Biochemist: The target is a bacterial TrmH family RNA methyltransferase.

Target sequence: MEIIVVLDNIRSGFNVGNILRTTEFLGIKKIIALGITPLPPHKEVIKTSLGAENNLEFERRYRLKSLIEELKKEKYKIIAIEQSKNSIPYYKFTKKFKKIALIVGNEIKGINKKHLQLCDYILEVPKKGKIKESLNVGIAFAIVLSHLVFHSKSS

Starting binder: QLEALIEALEEEIEELSDLADEIEDSDDDDDGEDIDEIEEIGKLKFDMLRVLVEIDEKQEEEKEKKKKKKKKQ

Modelled complex:
């Protein structure tokens, strides 16, 4: 299983660094950062990635639609992490694909609806609590990525 | 003021992105140079946006430090 992690305009270097550390820890190699997303050697990113950046590959892109179209041509299944009308709980996703692009979006705005409709699957972390309406993007990412790595069945 | 500038710049970036996407969808071979120009402008605006967001974050961080210092005294 090959996974590319796509960071769609994440503002916080601390969130990005946590995502990078999680990504490297789970054996994933490729990061594509869109737009404003900070990457190493940005100070806040390095503070939380703790050296994981040295074992990752980075690419910067600016238009998510163009990127999604290219990835689909390369046979990637496009999976977004978002709460939306068409999302399903992450734990109900049991399909196994050889090539996955996993998109995580802006802390405030999420992923634009025009781009969500281009995704093959939209996975959510279901809310059970009442106090906060959204989970930290890095934590949601870690939950979903771990599920894809460990709970997708290998033959 | 800073929040308004950030929002205005985000809108400009989105408009440029939509324009590049529309040109790319037209499937015209001459589009390549137009898309390159739009993308270069977009890159500059993203660089500016990054700077503004970091200034905003620094200002919020300084406000939080002042609140904590005031409560301790």
């Amino acid at each position: 299983m090959e996974i590319i992690v796509v960071l769609d305009n994440i503002r916080s270097g601390f969130n990005v660094g946590n995502i990078l550390r999680t990504t490297e820890f789970l054996g994933i190699k490729k990061i594509i950062a869109l737009g404003i997303t900070p990457l190493p050697p940005h100070k806040e990113v390095i503070k939380t990635s703790l050296g994981a950046e040295n074992n990752l590959e980075f690419e910067r892109r600016y238009r998510l639609k163009s990127l999604i179209e290219e990835l689909k041509k390369e046979k990637y299944k496009i999976i977004a992490i978002e709460q939306s009308k068409n999302s399903i709980p992450y734990y109900k996703f049991t399909k196994k694909f050889k090539k996955i692009a996993l998109i995580v979006g802006n802390e405030i705005k999420g992923i634009n609806k025009k781009h969500l409709q281009l995704c093959d699957y939209i996975l959510e972390v279901p809310k059970k609590g009442k106090i906060k309406e959204s989970l930290n993007v890095g934590i949601a990412f870690a939950i979903v990525l771990s599920h894809l790595v460990f709970h997708s069945k290998s033959s | 003021q800073l929040e308004a500038l950030i929002e205005a710049l985000e809108e400009e970036i989105e408009e440029l992105s939509d324009l590049a996407d529309e040109i790319e969808d037209s499937d015209d071979d001459d589009d390549g140079e137009d898309i390159d120009e739009i993308e270069e402008i977009g890159k500059l605006k993203f660089d500016m946006l990054r700077v503004l967001v970091e200034i905003d974050e620094k200002q919020e961080e300084e406000k939080e430090k002042k609140k904590k210092k005031k409560k301790k005294q």

Structural biologist: All the structures and binding effects we discuss are computed, not measured.

Biochemist: In the binder's second helix, Arg50 hydrogen-bonds to the backbone of target Arg11 and Ile36 and rests against Ile36 and Pro38. Is the binder worse after R50I?

Structural biologist: Yes, it is predicted to bind far worse, with no reliable placement on the target. Isoleucine's side chain cannot donate hydrogen bonds, so it probably leaves that loop backbone without an anchor.

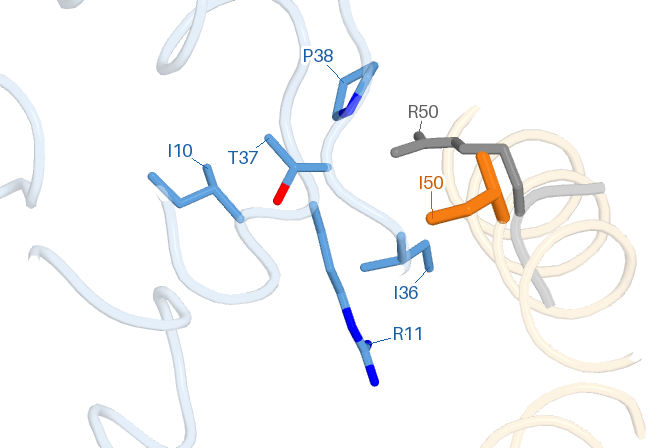
R50I overlaid on the starting pose near target Arg11, Ile36 and Pro38, with the old side chain gray, the new one orange and target residues blue. These views use one predicted model apiece and draw its polar contacts as dashes; a bond that most other predictions lack is treated as absent in the text.

Biochemist: Binder Glu54, one turn along, hydrogen-bonds to target His42. Is the E54Q variant a stronger binder?

Structural biologist: No, it is predicted to be weaker, and its position is uncertain. Glutamine can still hydrogen-bond, so the missing negative charge may be what matters.

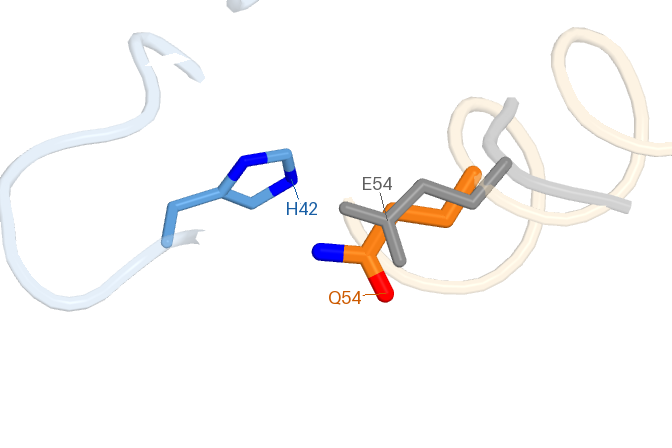
E54Q beside target His42.

Biochemist: Ile6, in the binder's first helix, only grazes target Arg11. Is I6R worth it?

Structural biologist: Probably not; binding is predicted to fall sharply. No convincing complex emerges. So light a contact explains little, though a second arginine could repel Arg11.

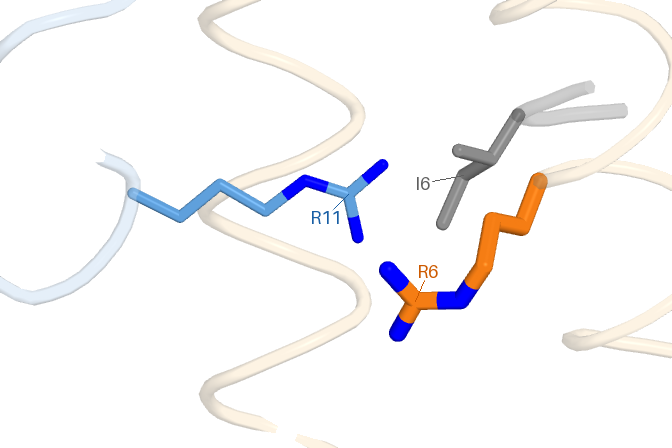
I6R overlaid on the starting pose beside target Arg11.

Biochemist: Ala20, also in the first helix, sits against target Arg63. Is A20K a poorer binder?

Structural biologist: Yes, much poorer in the prediction, with no settled binding mode. Lysine probably crowds a spot suited to a methyl group, and it brings positive charge toward Arg63.

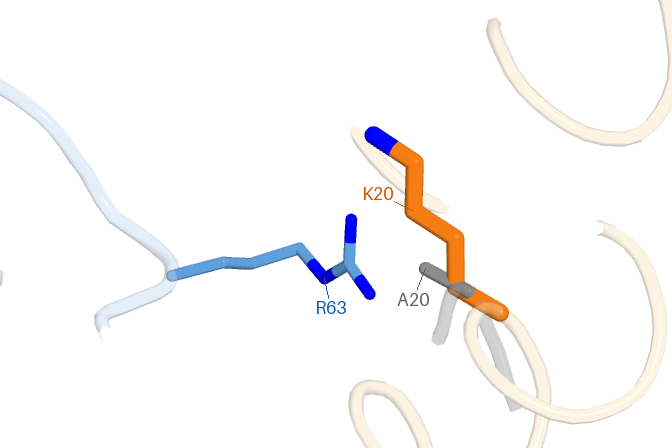
A20K beside target Arg63.

Biochemist: Ile38, in the second helix, has no lasting contact with the target. Is binding worse after I38L?

Structural biologist: No, it is expected to be about the same. Leucine makes no regular contact either, so the swap probably goes unnoticed. The starting design remains our template, the best so far, on which each variant is built.

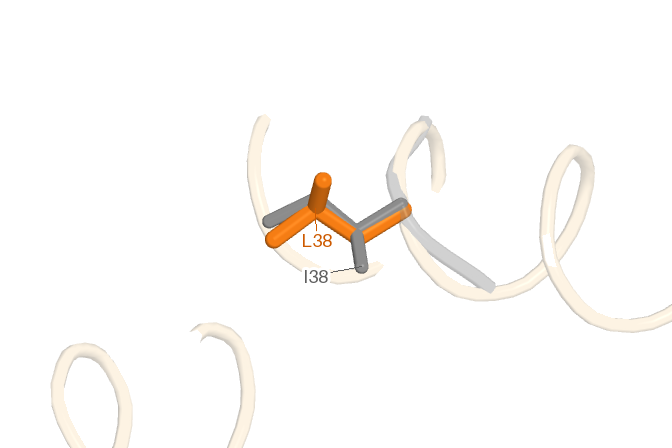
I38L, with no target residue near enough to show.

Biochemist: Take I6D+A20Y+K43Y+F46W. Ile6 brushes target Arg11, Ala20 meets Arg63, Lys43 lies against Tyr62, and Phe46 covers Gly35, Ile36 and Tyr62. Is this a stronger binder?

Structural biologist: No, it is modelled as far weaker and cannot be placed with confidence. Three larger aromatic side chains may overfill the interface, but no single mutation can be blamed.

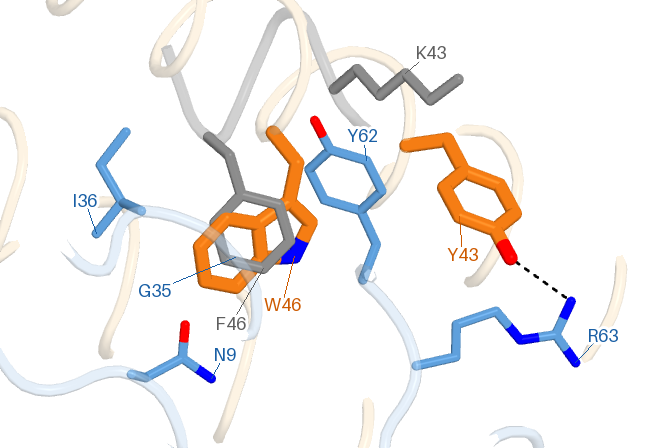
F46W and K43Y near target Gly35, Ile36, Tyr62 and Arg63.

Biochemist: Gly42, in the binder's second helix, makes no consistent target contact. Is G42L worth making?

Structural biologist: Probably, yes. A large gain in binding is predicted. Leu42 nestles against target Tyr62 and Arg63, although binder Glu10 loses its salt bridge to Arg11. Leucine likely fills empty space beside the aromatic ring and arginine's hydrocarbon stem, and it also suits a helix better than glycine. This becomes the template.

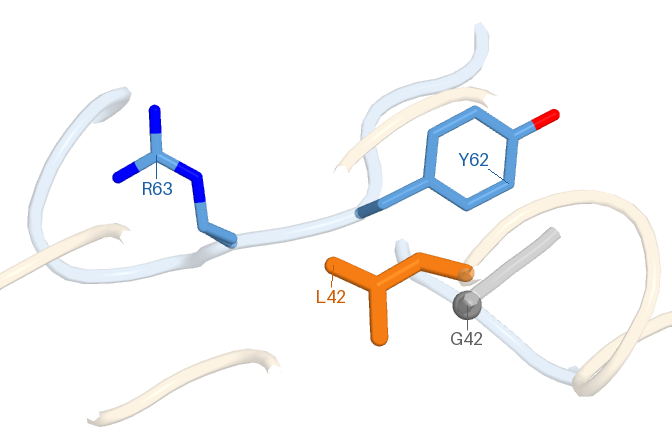
G42L beside target Tyr62 and Arg63.

Biochemist: Consider E10S+F46N+D56Q+E57D. Glu10 pairs with target Lys109, Phe46 covers Gly35, Ile36 and Tyr62, Asp56 has no steady partner, and Glu57 sits near the like-charged Glu44. Is this a poorer binder than the template?

Structural biologist: No, it is predicted to be better. Gln56 hydrogen-bonds to target Arg11, Asp57 forms a salt bridge with it, and binder Glu14 gains one with Lys114. Ser10 only skims Lys109, while Asn46 keeps Gly35 and Tyr62 but lets go of Ile36. Engaging Arg11 and easing the repulsion from Glu44 may outweigh those losses, though the contributions cannot be separated. All four mutations join the template.

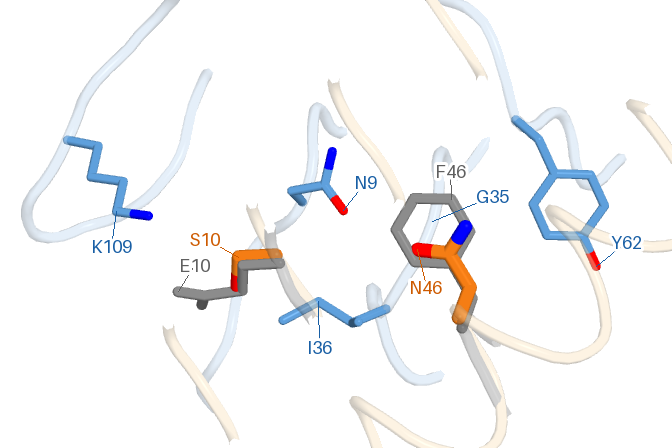
F46N and E10S with target Gly35, Ile36, Tyr62 and Lys109.

Biochemist: Ala20 touches target Arg63, Asp21 and Glu39 form salt bridges with it, and Asp21 also contacts Lys65. Asn46 lies on Gly35 and Tyr62. Is the binder worse after A20W+D21E+E39W+N46I?

Structural biologist: Yes, far worse by prediction, with no trustworthy pose. Two tryptophans, one replacing an acid, could disrupt the cluster around Arg63, but the other mutations may contribute.

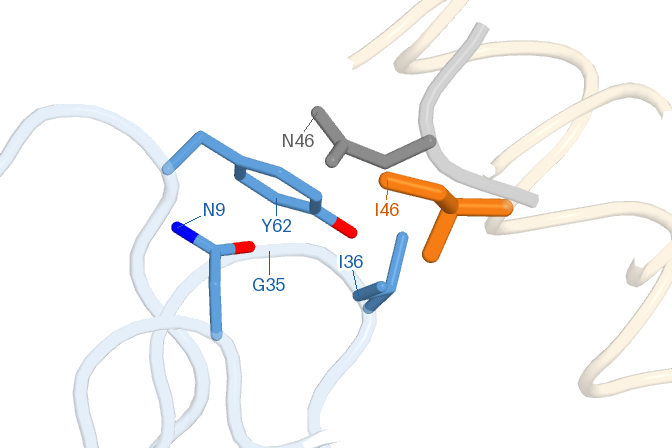
N46I near target Gly35, Ile36 and Tyr62.

Biochemist: Ser10 skims target Lys109, Glu14 pairs with Lys114, Lys43 leans on Tyr62, and Glu54 bonds to His42. Is S10D+E14R+K43M+E54Q a stronger binder?

Structural biologist: No, the model makes it weaker. Asp10 gains a salt bridge to Lys109, and Met43 and Gln54 keep the old partners, but Arg14 finds none. Binder Leu42 loses Tyr62, and Arg50 trades its backbone bonds to Arg11 and Ile36 for one to Gly35, drawing near the target's positive Arg60. The charge reversal by Lys114 may hurt, as may E54Q, which was unfavorable alone.

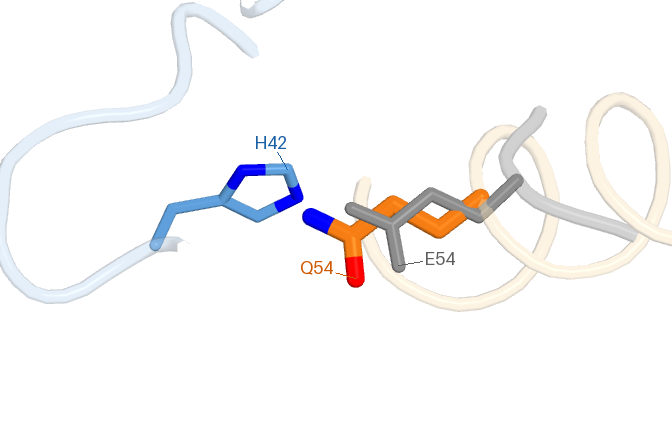
E54Q and target His42.

Biochemist: What about D18N+E24S+E40R+R50M? Asp18 pairs with target Lys114, Glu24 with Arg63 despite nearby Glu69, and Glu40 has no regular partner. Arg50 holds the backbone of Arg11 and Ile36 and touches Pro38. Worth it?

Structural biologist: Probably not; binding is expected to drop. Asn18 hydrogen-bonds to Lys114, Ser24 hardly reaches Arg63, Arg40 stays unengaged, and Met50 retains only its packing against Ile36. Binder Glu39 now also presses on Arg63, but Glu14 loses Lys114 and Leu42 loses Tyr62. Giving up several salt bridges and the backbone bonds together is a plausible cause.

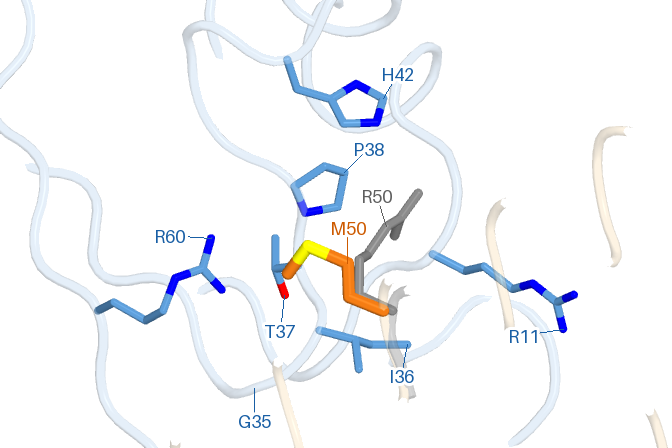
R50M near target Arg11, Ile36, Pro38 and His42.

Biochemist: Ser17, in the first helix, lightly touches target Tyr62 and Arg63. Is S17D a poorer binder?

Structural biologist: Yes, poorer in the prediction. Asp17 forms a salt bridge with target Lys114 and binder Glu39 settles against Arg63, but Glu14 loses Lys114 and Leu42 comes off Tyr62. The new acid seems merely to take over another's partner, at a cost in packing.

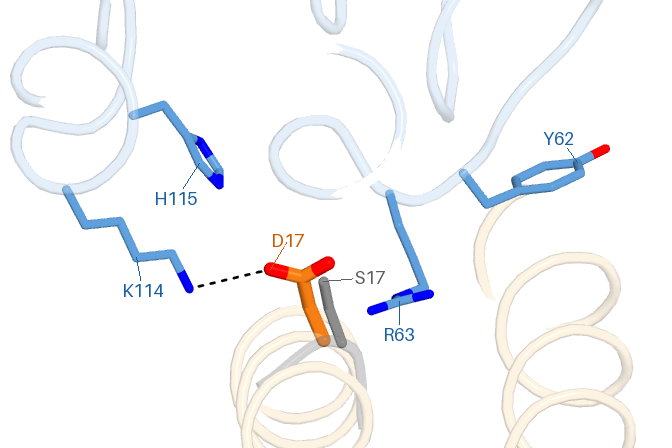
S17D among target Tyr62, Arg63, Lys114 and His115.

Biochemist: Glu24 and Glu39 both pair with target Arg63, Lys43 contacts Tyr62, and Val53 rests on Arg11. Is the binder worse after E24D+E39D+K43I+V53T?

Structural biologist: Yes, it is computed to bind much worse. All four replacements keep those partners, and Thr53 adds a backbone hydrogen bond with Arg11. Yet binder Leu42 loses Tyr62, and Arg50 loses both bonds to the target backbone. Perhaps the shorter acids shift the binder, or the branched isoleucine and threonine unsettle its helix.

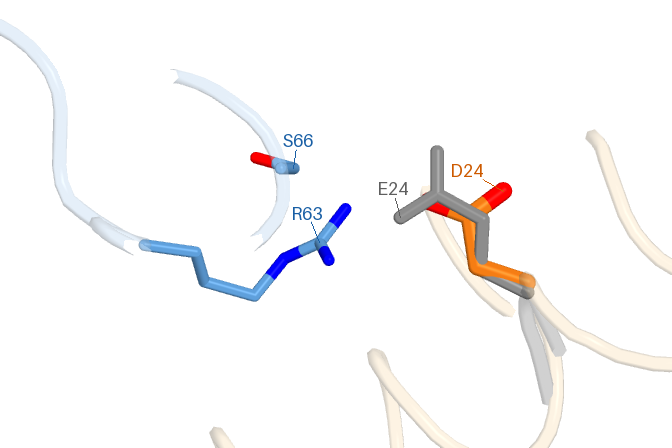
E24D near target Arg63 and Ser66.

Biochemist: Val53 rests on target Arg11 in the template. Is V53L a stronger binder?

Structural biologist: No, it should bind about as well, by prediction. Leu53 keeps Arg11, adds a backbone hydrogen bond with it and reaches Ile36. There seems to be room, but the extra contacts bring no clear benefit, so valine stays.

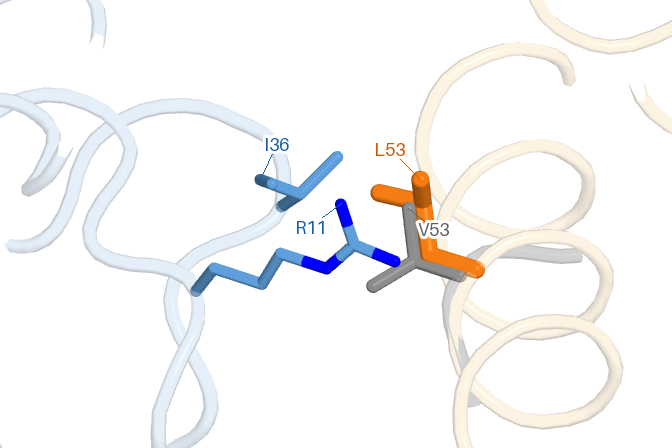
V53L beside target Arg11 and Ile36.

Biochemist: Is A20L worth trying, where the alanine meets target Arg63?

Structural biologist: Probably not; a steep fall in binding is predicted. Leu20 still touches Arg63, but binder Glu14 loses Lys114 and Arg50 loses its backbone bonds. Like charges also approach: Arg50 nears target Arg60, and binder Glu61 nears target Glu44. Since uncharged leucine fares badly as lysine did, bulk is the likely problem, pushing the binder out of position.

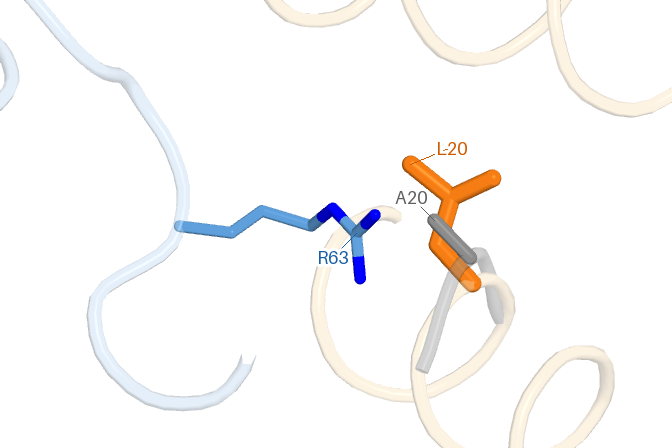
A20L beside target Arg63.

Biochemist: Asn46 contacts target Gly35 and Tyr62, Leu49 contacts Ile36, Arg50 grips the backbone of Arg11 and Ile36, and Val53 meets Arg11. Is N46S+L49E+R50A+V53A a poorer binder?

Structural biologist: Yes, it is predicted to be far poorer, with no dependable docking position. Shrinking three side chains and putting a charge beside Ile36 probably strips this helix of its hold, though the effects are not separable.

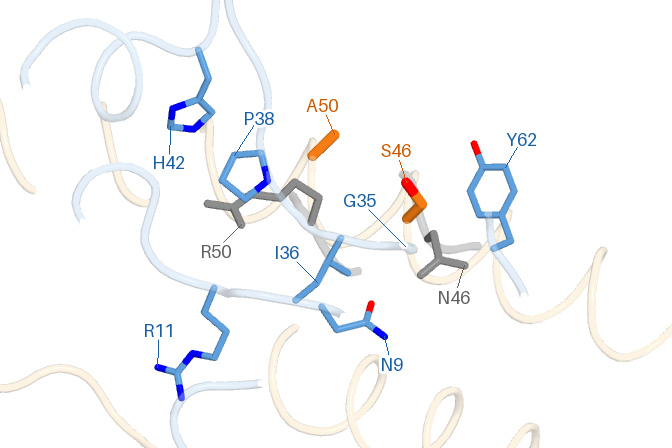
R50A and N46S near target Arg11, Gly35, Ile36, Pro38 and Tyr62.

Biochemist: Which design comes out best overall?

Structural biologist: The template carrying E10S+G42L+F46N+D56Q+E57D. It is predicted to bind far better than the start, with a confidently modelled interface.

Final binder: QLEALIEALSEEIEELSDLADEIEDSDDDDDGEDIDEIEEILKLKNDMLRVLVEIQDKQEEEKEKKKKKKKKQ

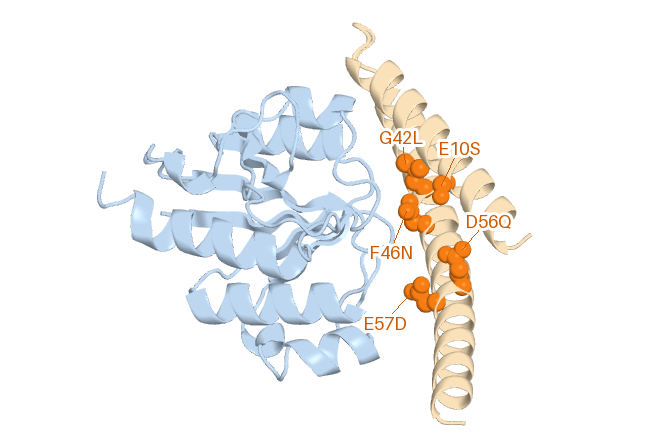
The final complex, with the target pale blue, the binder pale orange and the side chains that differ from the start as orange spheres.

Biochemist: So what does this target want from a binder?

Structural biologist: The predictions favor acids facing its positive patches: binder Glu14 and Asp18 for target Lys114, Asp21, Glu24 and Glu39 for Arg63, and Asp25 for Lys65. They favor a small alanine at position 20 and leucine at 42, filling the space by target Tyr62 and Arg63, with binder Lys43 and Asn46 alongside Tyr62.

Further along the second helix, they favor Leu49 against target Ile36, Arg50 bonding to the loop backbone, and a glutamate at 54 for His42. Target Arg11 is met by valine or leucine at 53 and by the polar Gln56 and Asp57, although that pair's benefit appears only in combination with other mutations.

They argue against bulk at binder position 20, arginine at 6, aspartate at 17, and replacing Arg50 or neutralizing Glu54. A new contact is not enough in these models if it costs Arg50 its backbone bonds or pulls Leu42 off target Tyr62.